The target is an anti-sigma factor antagonist from Eubacterium. The site addressed by the 94-residue minibinder is a largely helical surface, with a hydrophobic patch bordered by basic side chains and loops.

Target sequence: MTITTTAKENTLYVALEGRIDTISGPQLERELSGAIDNIDTLILNLEKIDYVSSAGIRAMLSLHKKMAAKKGSMKLQNLNNSVLSVLKMTKLDSIFCVD

Starting binder sequence: MRVRINVDGEIQEVELPDDWSSGEAFVAALFLLEREGVVSEDTVDNIPQFGEDDSAEEVAEFHRRAGIDVEAEYDPSTNTVTYTWGNITVEVSN

Structure prediction before any mutation:
């Protein structure tokens, strides 16, 4: 999985490509945990993500909780129907402010 | 795959991707139940990591070591894995 970050003011824009699975989920969490220290808004662009496993969901939930704990926000953008369906089936679509 | 979640006789069913493991299905059930207020946020925070190839019993053992006292049973006649944790039962079948 490819992770590309761009910081602008207090927002971190993260573009993801590939699959968020048991290997890349923990990597995503590890790489972003420090990068979010000085921002109040985290935006994950999932346009090029075609698969999310339970480990991927766990990684995104962990990042969401870190942002919420510092009174920031996290948003997922450009989900395909397959990924969105998994979030709806687990009722996590409301947490992630999915468009 | 079909996942049947029973909490004190209240049943809900969800469908998850066929290439997920039964352990992943159990974790997804915990996420859903936390969203519904049945499972605590602390429980979700303590979910252990495990591999996609770990058996249902190995997944249950990792959860027990993390304080989630779950038992796993496999029924070969129905090809169903059942995770039981107190008043919660999660059945995973194809």
């Amino acid at each position: 999985m490819t992770i590309t970050t761009t910081a602008k003011e207090n927002t971190l824009y993260v573009a993801l490509e590939g699959r968020i699975d048991t290997i890349s989920g923990p990597q995503l969490e590890r790489e972003l945990s420090g990068a979010i220290d000085n921002i109040d808004t985290l935006i994950l662009n999932l346009e090029k993500i075609d698969y999310v496993s339970s480990a991927g969901i766990r990684a995104m939930l962990s990042l969401h909780k870190k942002m919420a704990a510092k009174k920031g926000s996290m948003k997922l953008q450009n989900l395909n129907n397959s990924v969105l369906s998994v979030l709806k089936m687990t009722k996590l679509d409301s947490i992630f402010c999915v468009d | 795959m079909r996942v049947r979640i029973n909490v004190d006789g209240e049943i809900q069913e969800v469908e998850l991707p066929d290439d997920w493991s039964s352990g992943e299905a159990f974790v997804a059930a915990l996420f859903l139940l936390e969203r519904e207020g049945v499972v605590s946020e602390d429980t979700v925070d303590n979910i252990p990591q495990f591999g996609e190839d770990d058996s249902a019993e190995e997944v249950a053992e990792f959860h027990r070591r993390a304080g989630i006292d779950v038992e796993a049973e496999y029924d070969p006649s129905t090809n169903t894995v059942t995770y039981t944790w107190g008043n919660i039962t999660v059945e995973v079948s194809n």

The patch includes target Ile57, Leu61, Leu92 and Ile95, with Arg58, Lys65 and Lys91 nearby. The binder's first helix lies against it, supported by the second helix and by loops. All structures and changes in binding described here are computed, not measured. Each variant is compared with the parent sequence, meaning the best design up to that point.

## Variant 1: p.Phe31Asn

Binder Phe31, in the first helix, rests against target Ile57, Arg58, Leu61 and Leu92. Were the binder to take on p.Phe31Asn, the predicted result would be a large loss of binding. The variant cannot be placed reliably on the target. A small polar amide probably cannot replace the ring on this hydrophobic surface.

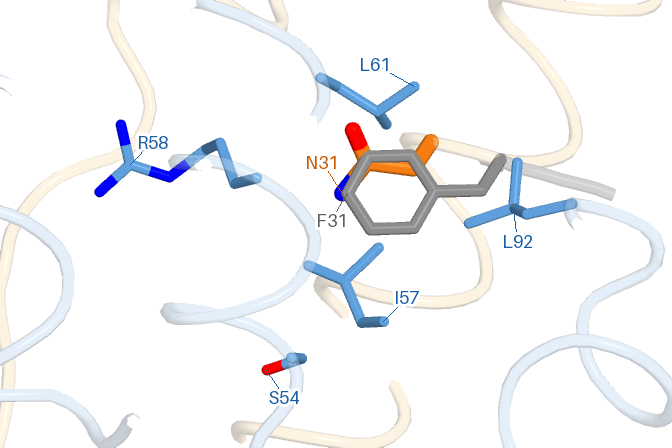
Binder p.Phe31Asn (old side chain gray, new orange) with target Ser54, Ile57, Arg58, Leu61 and Leu92 (blue). Throughout, dashed lines are the polar contacts of just the one model drawn; the text counts only contacts that most of the models share.

## Variant 2: p.Glu24Asp + p.Phe31Tyr

Here p.Glu24Asp + p.Phe31Tyr is examined. In the binder's first helix, Glu24 touches and hydrogen-bonds to target Ser54, while Phe31 covers the patch. Predicted binding is enhanced, and the variant becomes the parent sequence. Asp24 keeps the Ser54 interactions, and Tyr31 contacts target Ile57, Leu61 and Leu92 but not Arg58. Binder Trp20 gains a hydrogen bond to the target Val52 backbone. Neither substitution can be credited separately.

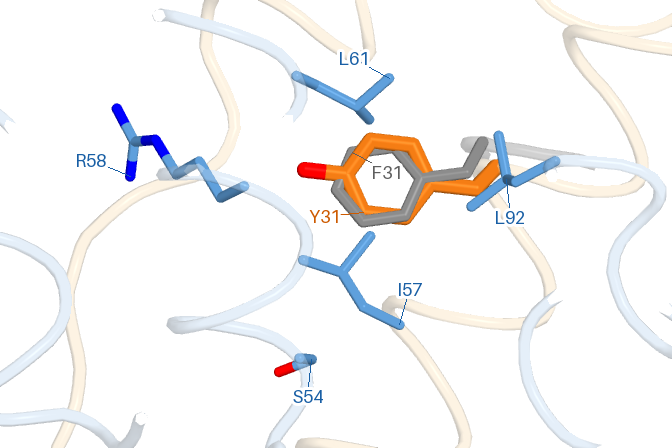
Binder p.Phe31Tyr with target Ser54, Ile57, Arg58, Leu61 and Leu92.

## Variant 3: p.Glu41Arg

Binder Glu41, in the second helix, forms a salt bridge with target Lys65. Introducing p.Glu41Arg lowers the predicted affinity. Arg41 makes no lasting target contact, and the likely cost is the exchange of an attractive ion pair for two like charges.

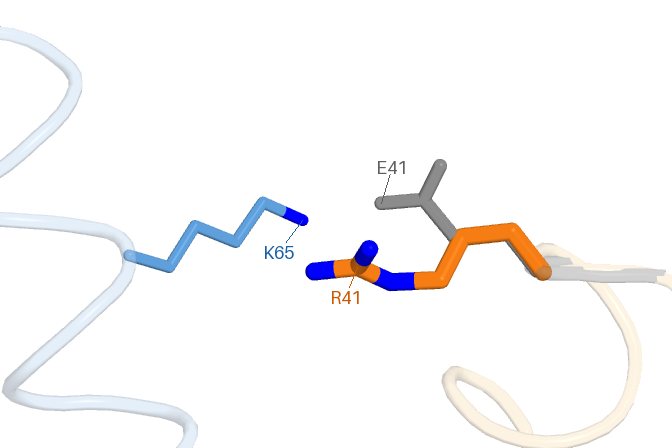
Binder p.Glu41Arg with target Lys65.

## Variant 4: p.Glu34Trp

Binder Glu34, in the first helix, has no persistent contact with the target. Variant p.Glu34Trp, modelled against the target, shows a large gain in affinity and becomes the parent sequence. Trp34 lies against target Leu61, Leu92 and Ile95. The indole presumably buries hydrophobic surface that glutamate left unused, extending the area covered by binder Tyr31.

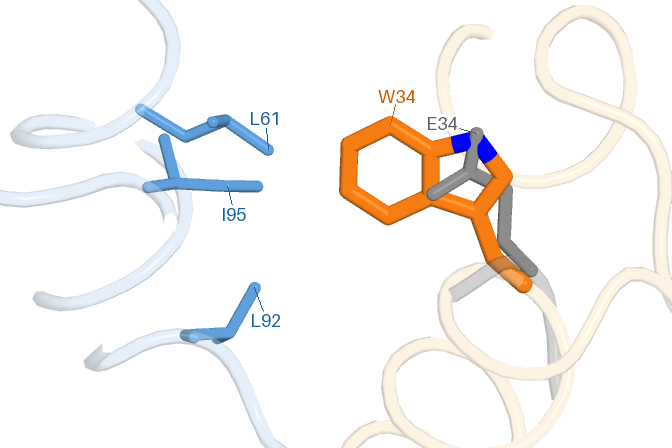
Binder p.Glu34Trp with target Leu61, Leu92 and Ile95.

## Variant 5: p.Arg35Lys

Binder Arg35, in the first helix, contacts target Lys91, Leu92 and Ile95 and hydrogen-bonds to Ser94 and the Lys91 backbone. Against the parent sequence, p.Arg35Lys is predicted to bind more weakly. Lys35 retains everything except the backbone bond, suggesting that the branched guanidinium group offers something here that charge alone does not.

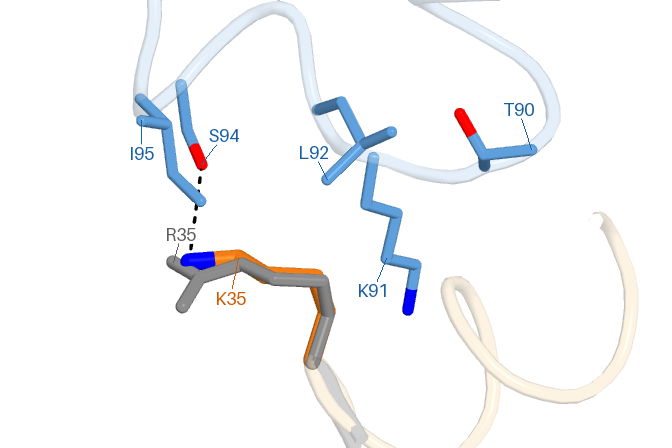
Binder p.Arg35Lys with target Thr90, Lys91, Leu92, Ser94 and Ile95.

## Variant 6: p.Arg35Ser

Were the binder to take on p.Arg35Ser, shortening the same side chain that reaches target Lys91, Leu92, Ser94 and Ile95, the expected result would be a large loss of binding. Ser35 only hydrogen-bonds to the target Thr90 backbone, and binder Trp20 loses contact with target Ile57. In this background, the new bond apparently cannot compensate for those lost.

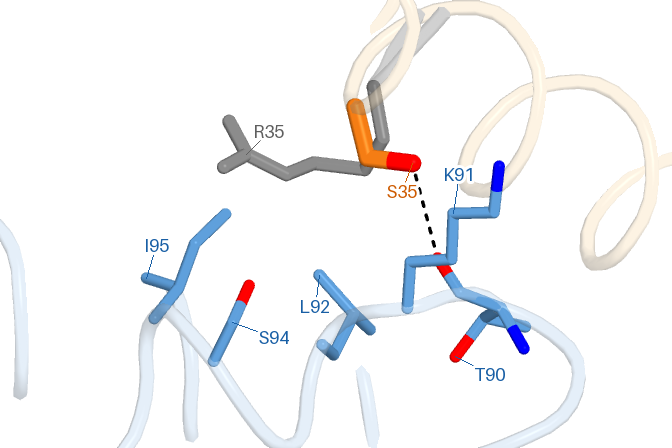
Binder p.Arg35Ser with target Thr90, Lys91, Leu92, Ser94 and Ile95.

## Variant 7: p.Glu36Trp

Here p.Glu36Trp is examined, replacing a first-helix glutamate that rests against target Lys91 and forms a salt bridge with it. Computed binding is diminished. Trp36 only grazes Lys91, and binder Phe50 loses its backbone hydrogen bond to target Thr22. This position seems better served by complementary charge than by bulk.

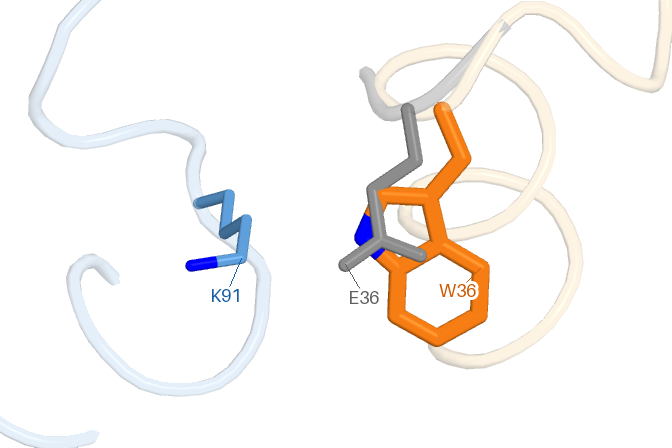
Binder p.Glu36Trp with target Lys91.

## Variant 8: p.Ile47Leu

Binder Ile47, in a loop, hydrogen-bonds through its backbone to target Arg58. Introducing p.Ile47Leu keeps the predicted affinity about the same. Leu47 makes the same bond, as is reasonable for a main-chain interaction. Neutral substitutions such as this, like unfavorable ones, are not carried forward.

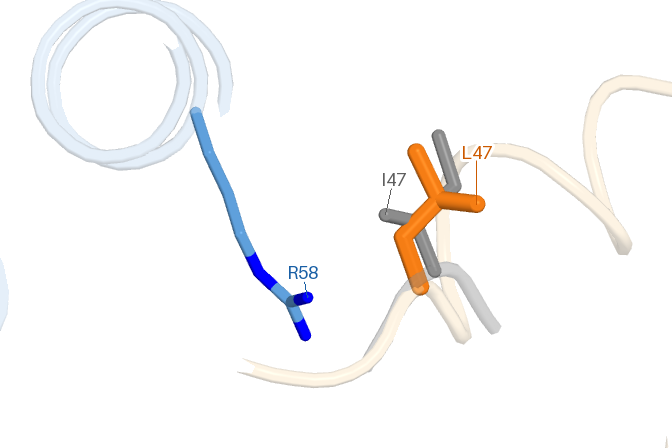
Binder p.Ile47Leu with target Arg58.

## Variant 9: p.Glu15Met

Binder Glu15, in the second strand, makes only marginal contact with target Met89. Variant p.Glu15Met shows essentially no change in computed affinity. Met15 remains at the fringe of Met89, probably too peripheral for its hydrophobicity to count.

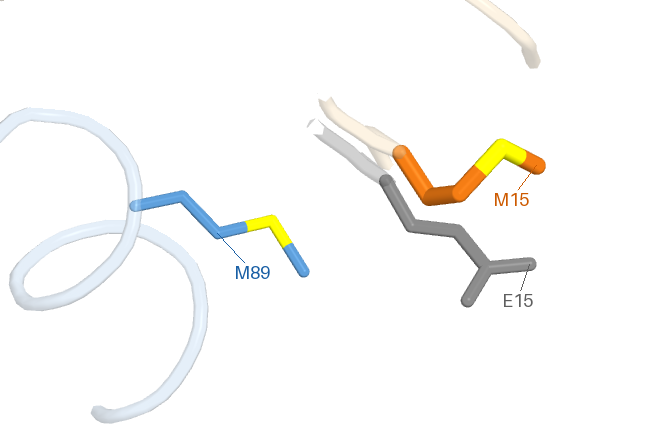
Binder p.Glu15Met with target Met89.

## Variant 10: p.Glu15Leu

The substitution p.Glu15Leu replaces the same glutamate, at the edge of target Met89, with a branched side chain. Relative to the parent sequence, predicted binding is roughly equivalent. Leu15 also just brushes Met89, supporting the view that this position contributes little.

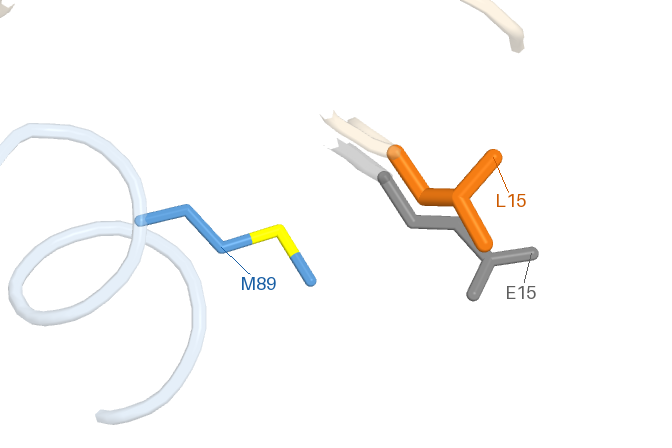
Binder p.Glu15Leu with target Met89.

## Variant 11: p.Leu16Ala

Binder Leu16, also in the second strand, scarcely contacts target Met89. Were the binder to take on p.Leu16Ala, the predicted result would be an improvement in binding, and this variant becomes the parent sequence. Ala16 settles against Met89 and binder Tyr31 gains contact with target Thr90, while binder Arg35 loses its hydrogen bond to the target Lys91 backbone. The smaller side chain may let the strand approach more closely and shift the fit.

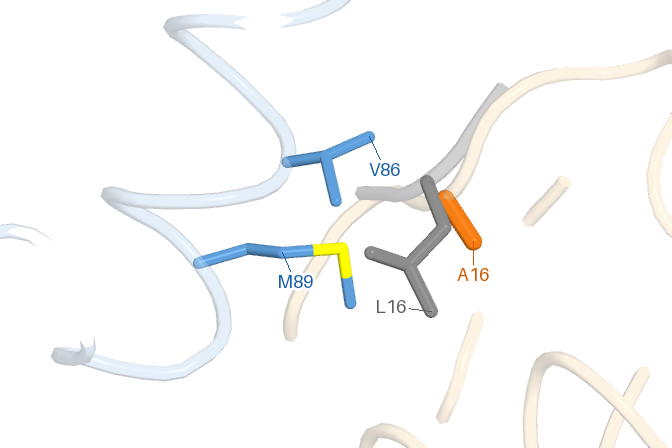
Binder p.Leu16Ala with target Val86 and Met89.

## Variant 12: p.Tyr31Asp

Here p.Tyr31Asp is examined, removing the ring that covers target Ile57, Leu61, Thr90 and Leu92. Predicted binding is greatly diminished. Asp31 keeps the Thr90 contact and forms a salt bridge with target Arg58. Binder Arg35 regains its bond to the target Lys91 backbone, and the binder Val44 backbone bonds to Arg58. These polar gains apparently cannot offset the lost hydrophobic packing.

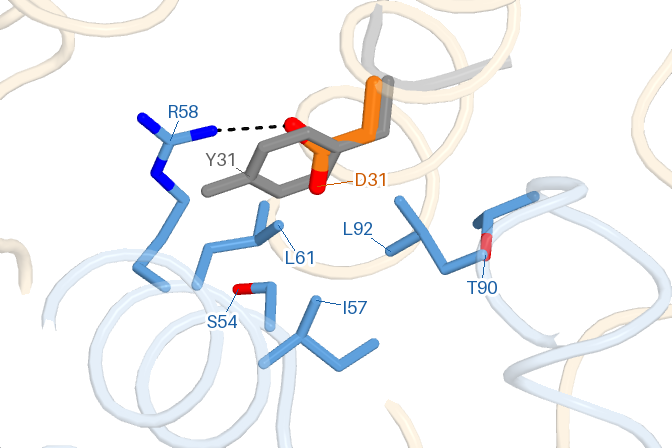
Binder p.Tyr31Asp with target Ile57, Arg58, Leu61, Thr90 and Leu92.

## Variant 13: p.Ala28Glu

Binder Ala28, in the first helix, lightly touches target Met89 and Thr90. Introducing p.Ala28Glu sharply lowers the predicted affinity. Glu28 contacts Thr90, but binder Val14 and Ala16 both lose their packing against Met89. The longer, charged side chain may act as a wedge between the partners.

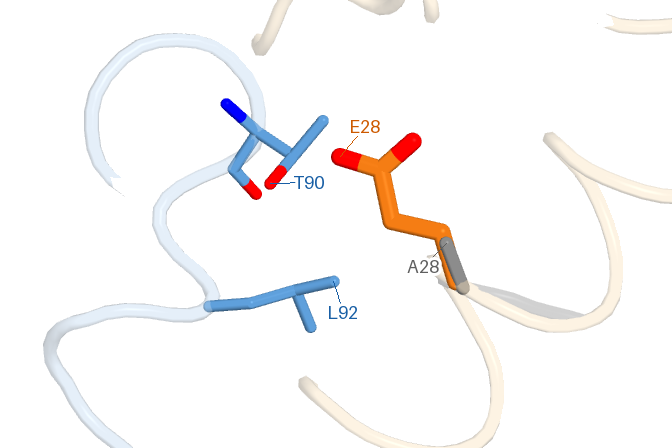
Binder p.Ala28Glu, with the old binder superposed on the new pose, beside target Thr90 and Leu92.

## Variant 14: p.Leu32Phe

Binder Leu32, in the first helix, lies against target Thr90 and Lys91. Variant p.Leu32Phe, modelled against the target, shows no appreciable change in affinity. Phe32 contacts the same residues, so either hydrophobic side chain appears adequate.

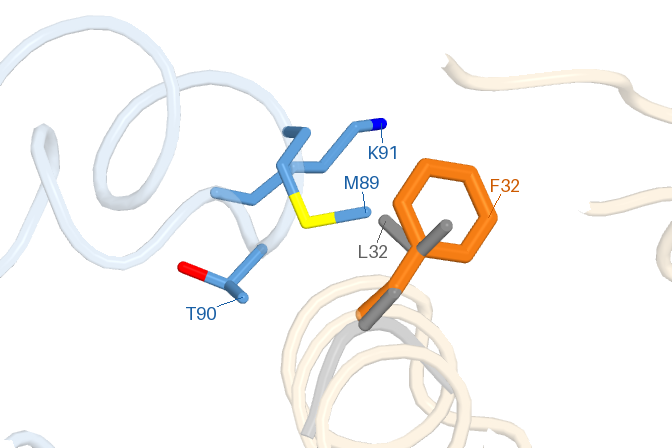
Binder p.Leu32Phe with target Met89, Thr90 and Lys91.

## Variant 15: p.Gln49Met

Binder Gln49, in a loop, skims target Thr22, Pro26, Ala55 and Arg58. Compared with the parent sequence, p.Gln49Met is about equivalent in predicted binding. Met49 makes fuller contact with Thr22, Pro26 and Arg58, and the contacts do not explain why no benefit follows.

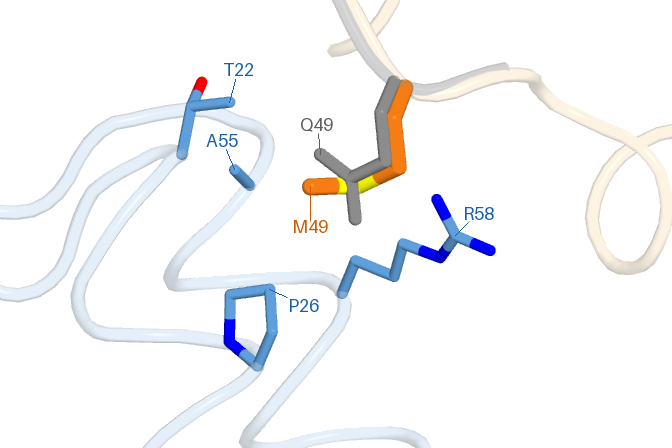
Binder p.Gln49Met with target Thr22, Pro26, Ala55 and Arg58.

## Variant 16: p.Tyr31Ser

Binder Tyr31 spans target Ile57, Leu61, Thr90 and Leu92. Were the binder to take on p.Tyr31Ser, the computed result would be a large loss of binding. Ser31 hardly reaches Thr90, and binder Phe50 loses its backbone bond to target Thr22, although binder Arg35 again bonds to the target Lys91 backbone. As with asparagine and aspartate, a small polar residue probably leaves the patch poorly covered.

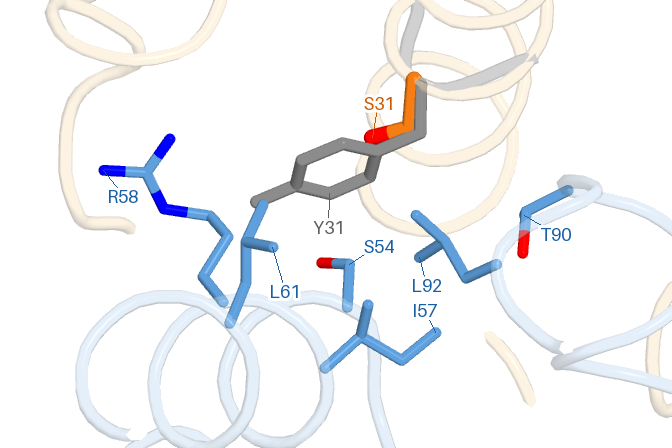
Binder p.Tyr31Ser with target Ile57, Arg58, Leu61, Thr90 and Leu92.

## Variant 17: p.Arg35Ser

Here p.Arg35Ser is examined in the parent sequence carrying Ala16, where binder Arg35 contacts target Lys91, Leu92 and Ile95 and hydrogen-bonds to Ser94. Predicted binding is essentially unaffected, in contrast to variant 6. Ser35 again bonds to the target Thr90 backbone, while binder Trp20 and Tyr31 lose contact with target Ile57 and Leu92, respectively. Arginine may contribute less now that its bond to the Lys91 backbone is already absent, although the contacts explain the difference only in part.

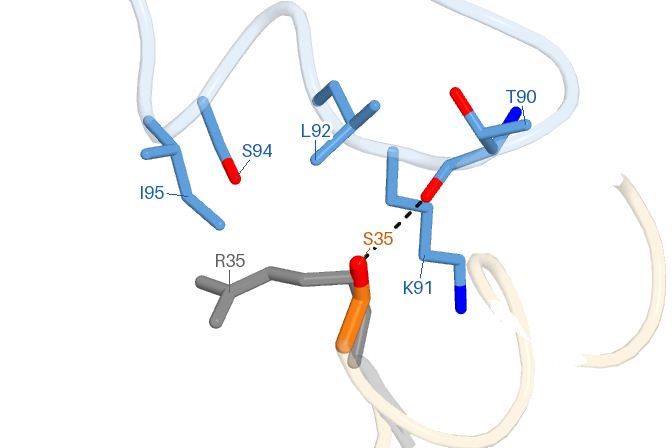
Binder p.Arg35Ser with target Thr90, Lys91, Leu92, Ser94 and Ile95.

## Variant 18: p.Ala72Val

Binder Ala72, in the third strand, makes no sustained target contact. Introducing p.Ala72Val leaves the expected affinity much as it was. Val72 likewise stays out of the interface, which probably accounts for the result.

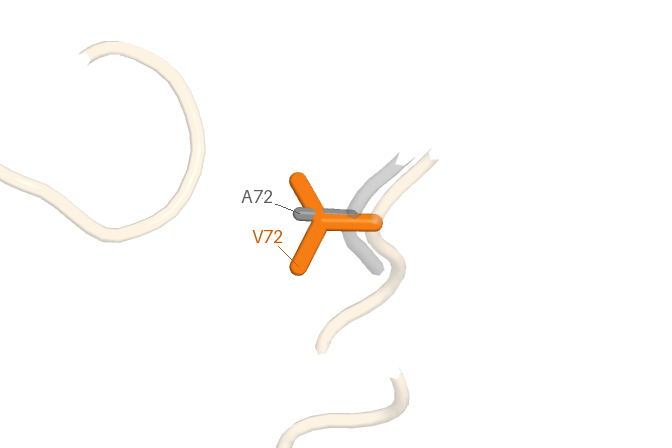
Binder p.Ala72Val, with no target residue near enough to be drawn.

## Variant 19: p.Asp19Ser

Binder Asp19, in a loop, rests against target Tyr51. Variant p.Asp19Ser shows no real change in predicted affinity. Ser19 retains only a glancing contact with Tyr51, suggesting that this interaction adds little.

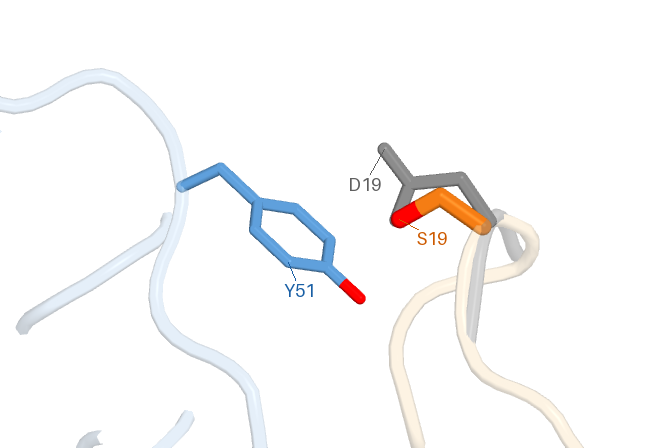
Binder p.Asp19Ser with target Tyr51.

## Final design and target preferences

The best design is variant 11, which carries p.Leu16Ala + p.Glu24Asp + p.Phe31Tyr + p.Glu34Trp. It is predicted to bind far better than the starting binder, and its interface is modelled with confidence.

Final binder sequence: MRVRINVDGEIQEVEAPDDWSSGDAFVAALYLLWREGVVSEDTVDNIPQFGEDDSAEEVAEFHRRAGIDVEAEYDPSTNTVTYTWGNITVEVSN

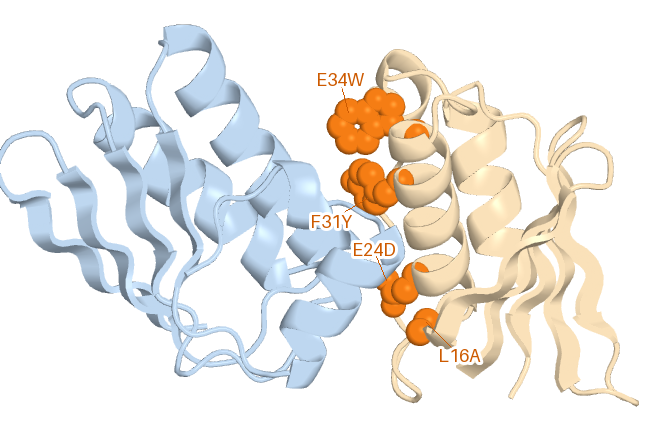
The final complex, with the target pale blue, the binder pale orange and side chains that differ from the start as orange spheres.

The predictions favor large aromatic residues at binder positions 31 and 34, together covering target Ile57, Leu61, Leu92 and Ile95. Binder Trp20 extends this surface to target Tyr51 and Val86, Asp24 hydrogen-bonds to target Ser54, and position 32 accepts leucine or phenylalanine. Near target Met89 and Thr90, alanine is preferred to the larger residues tried at binder positions 16 and 28.

Around the patch, the predictions favor acidic partners for the target's lysines: binder Glu36 for Lys91, and binder Glu41, accompanied by Asp45, for Lys65. Arginine is the safest choice at binder position 35, although its advantage depends on the background. The substitutions tried at positions 15, 19, 47, 49 and 72 make little predicted difference. The changes to avoid, on these predictions, are a small polar residue at 31, even one that gains a salt bridge, a long acidic side chain at 28, and replacement of the glutamates at 36 and 41 with a bulky or basic residue.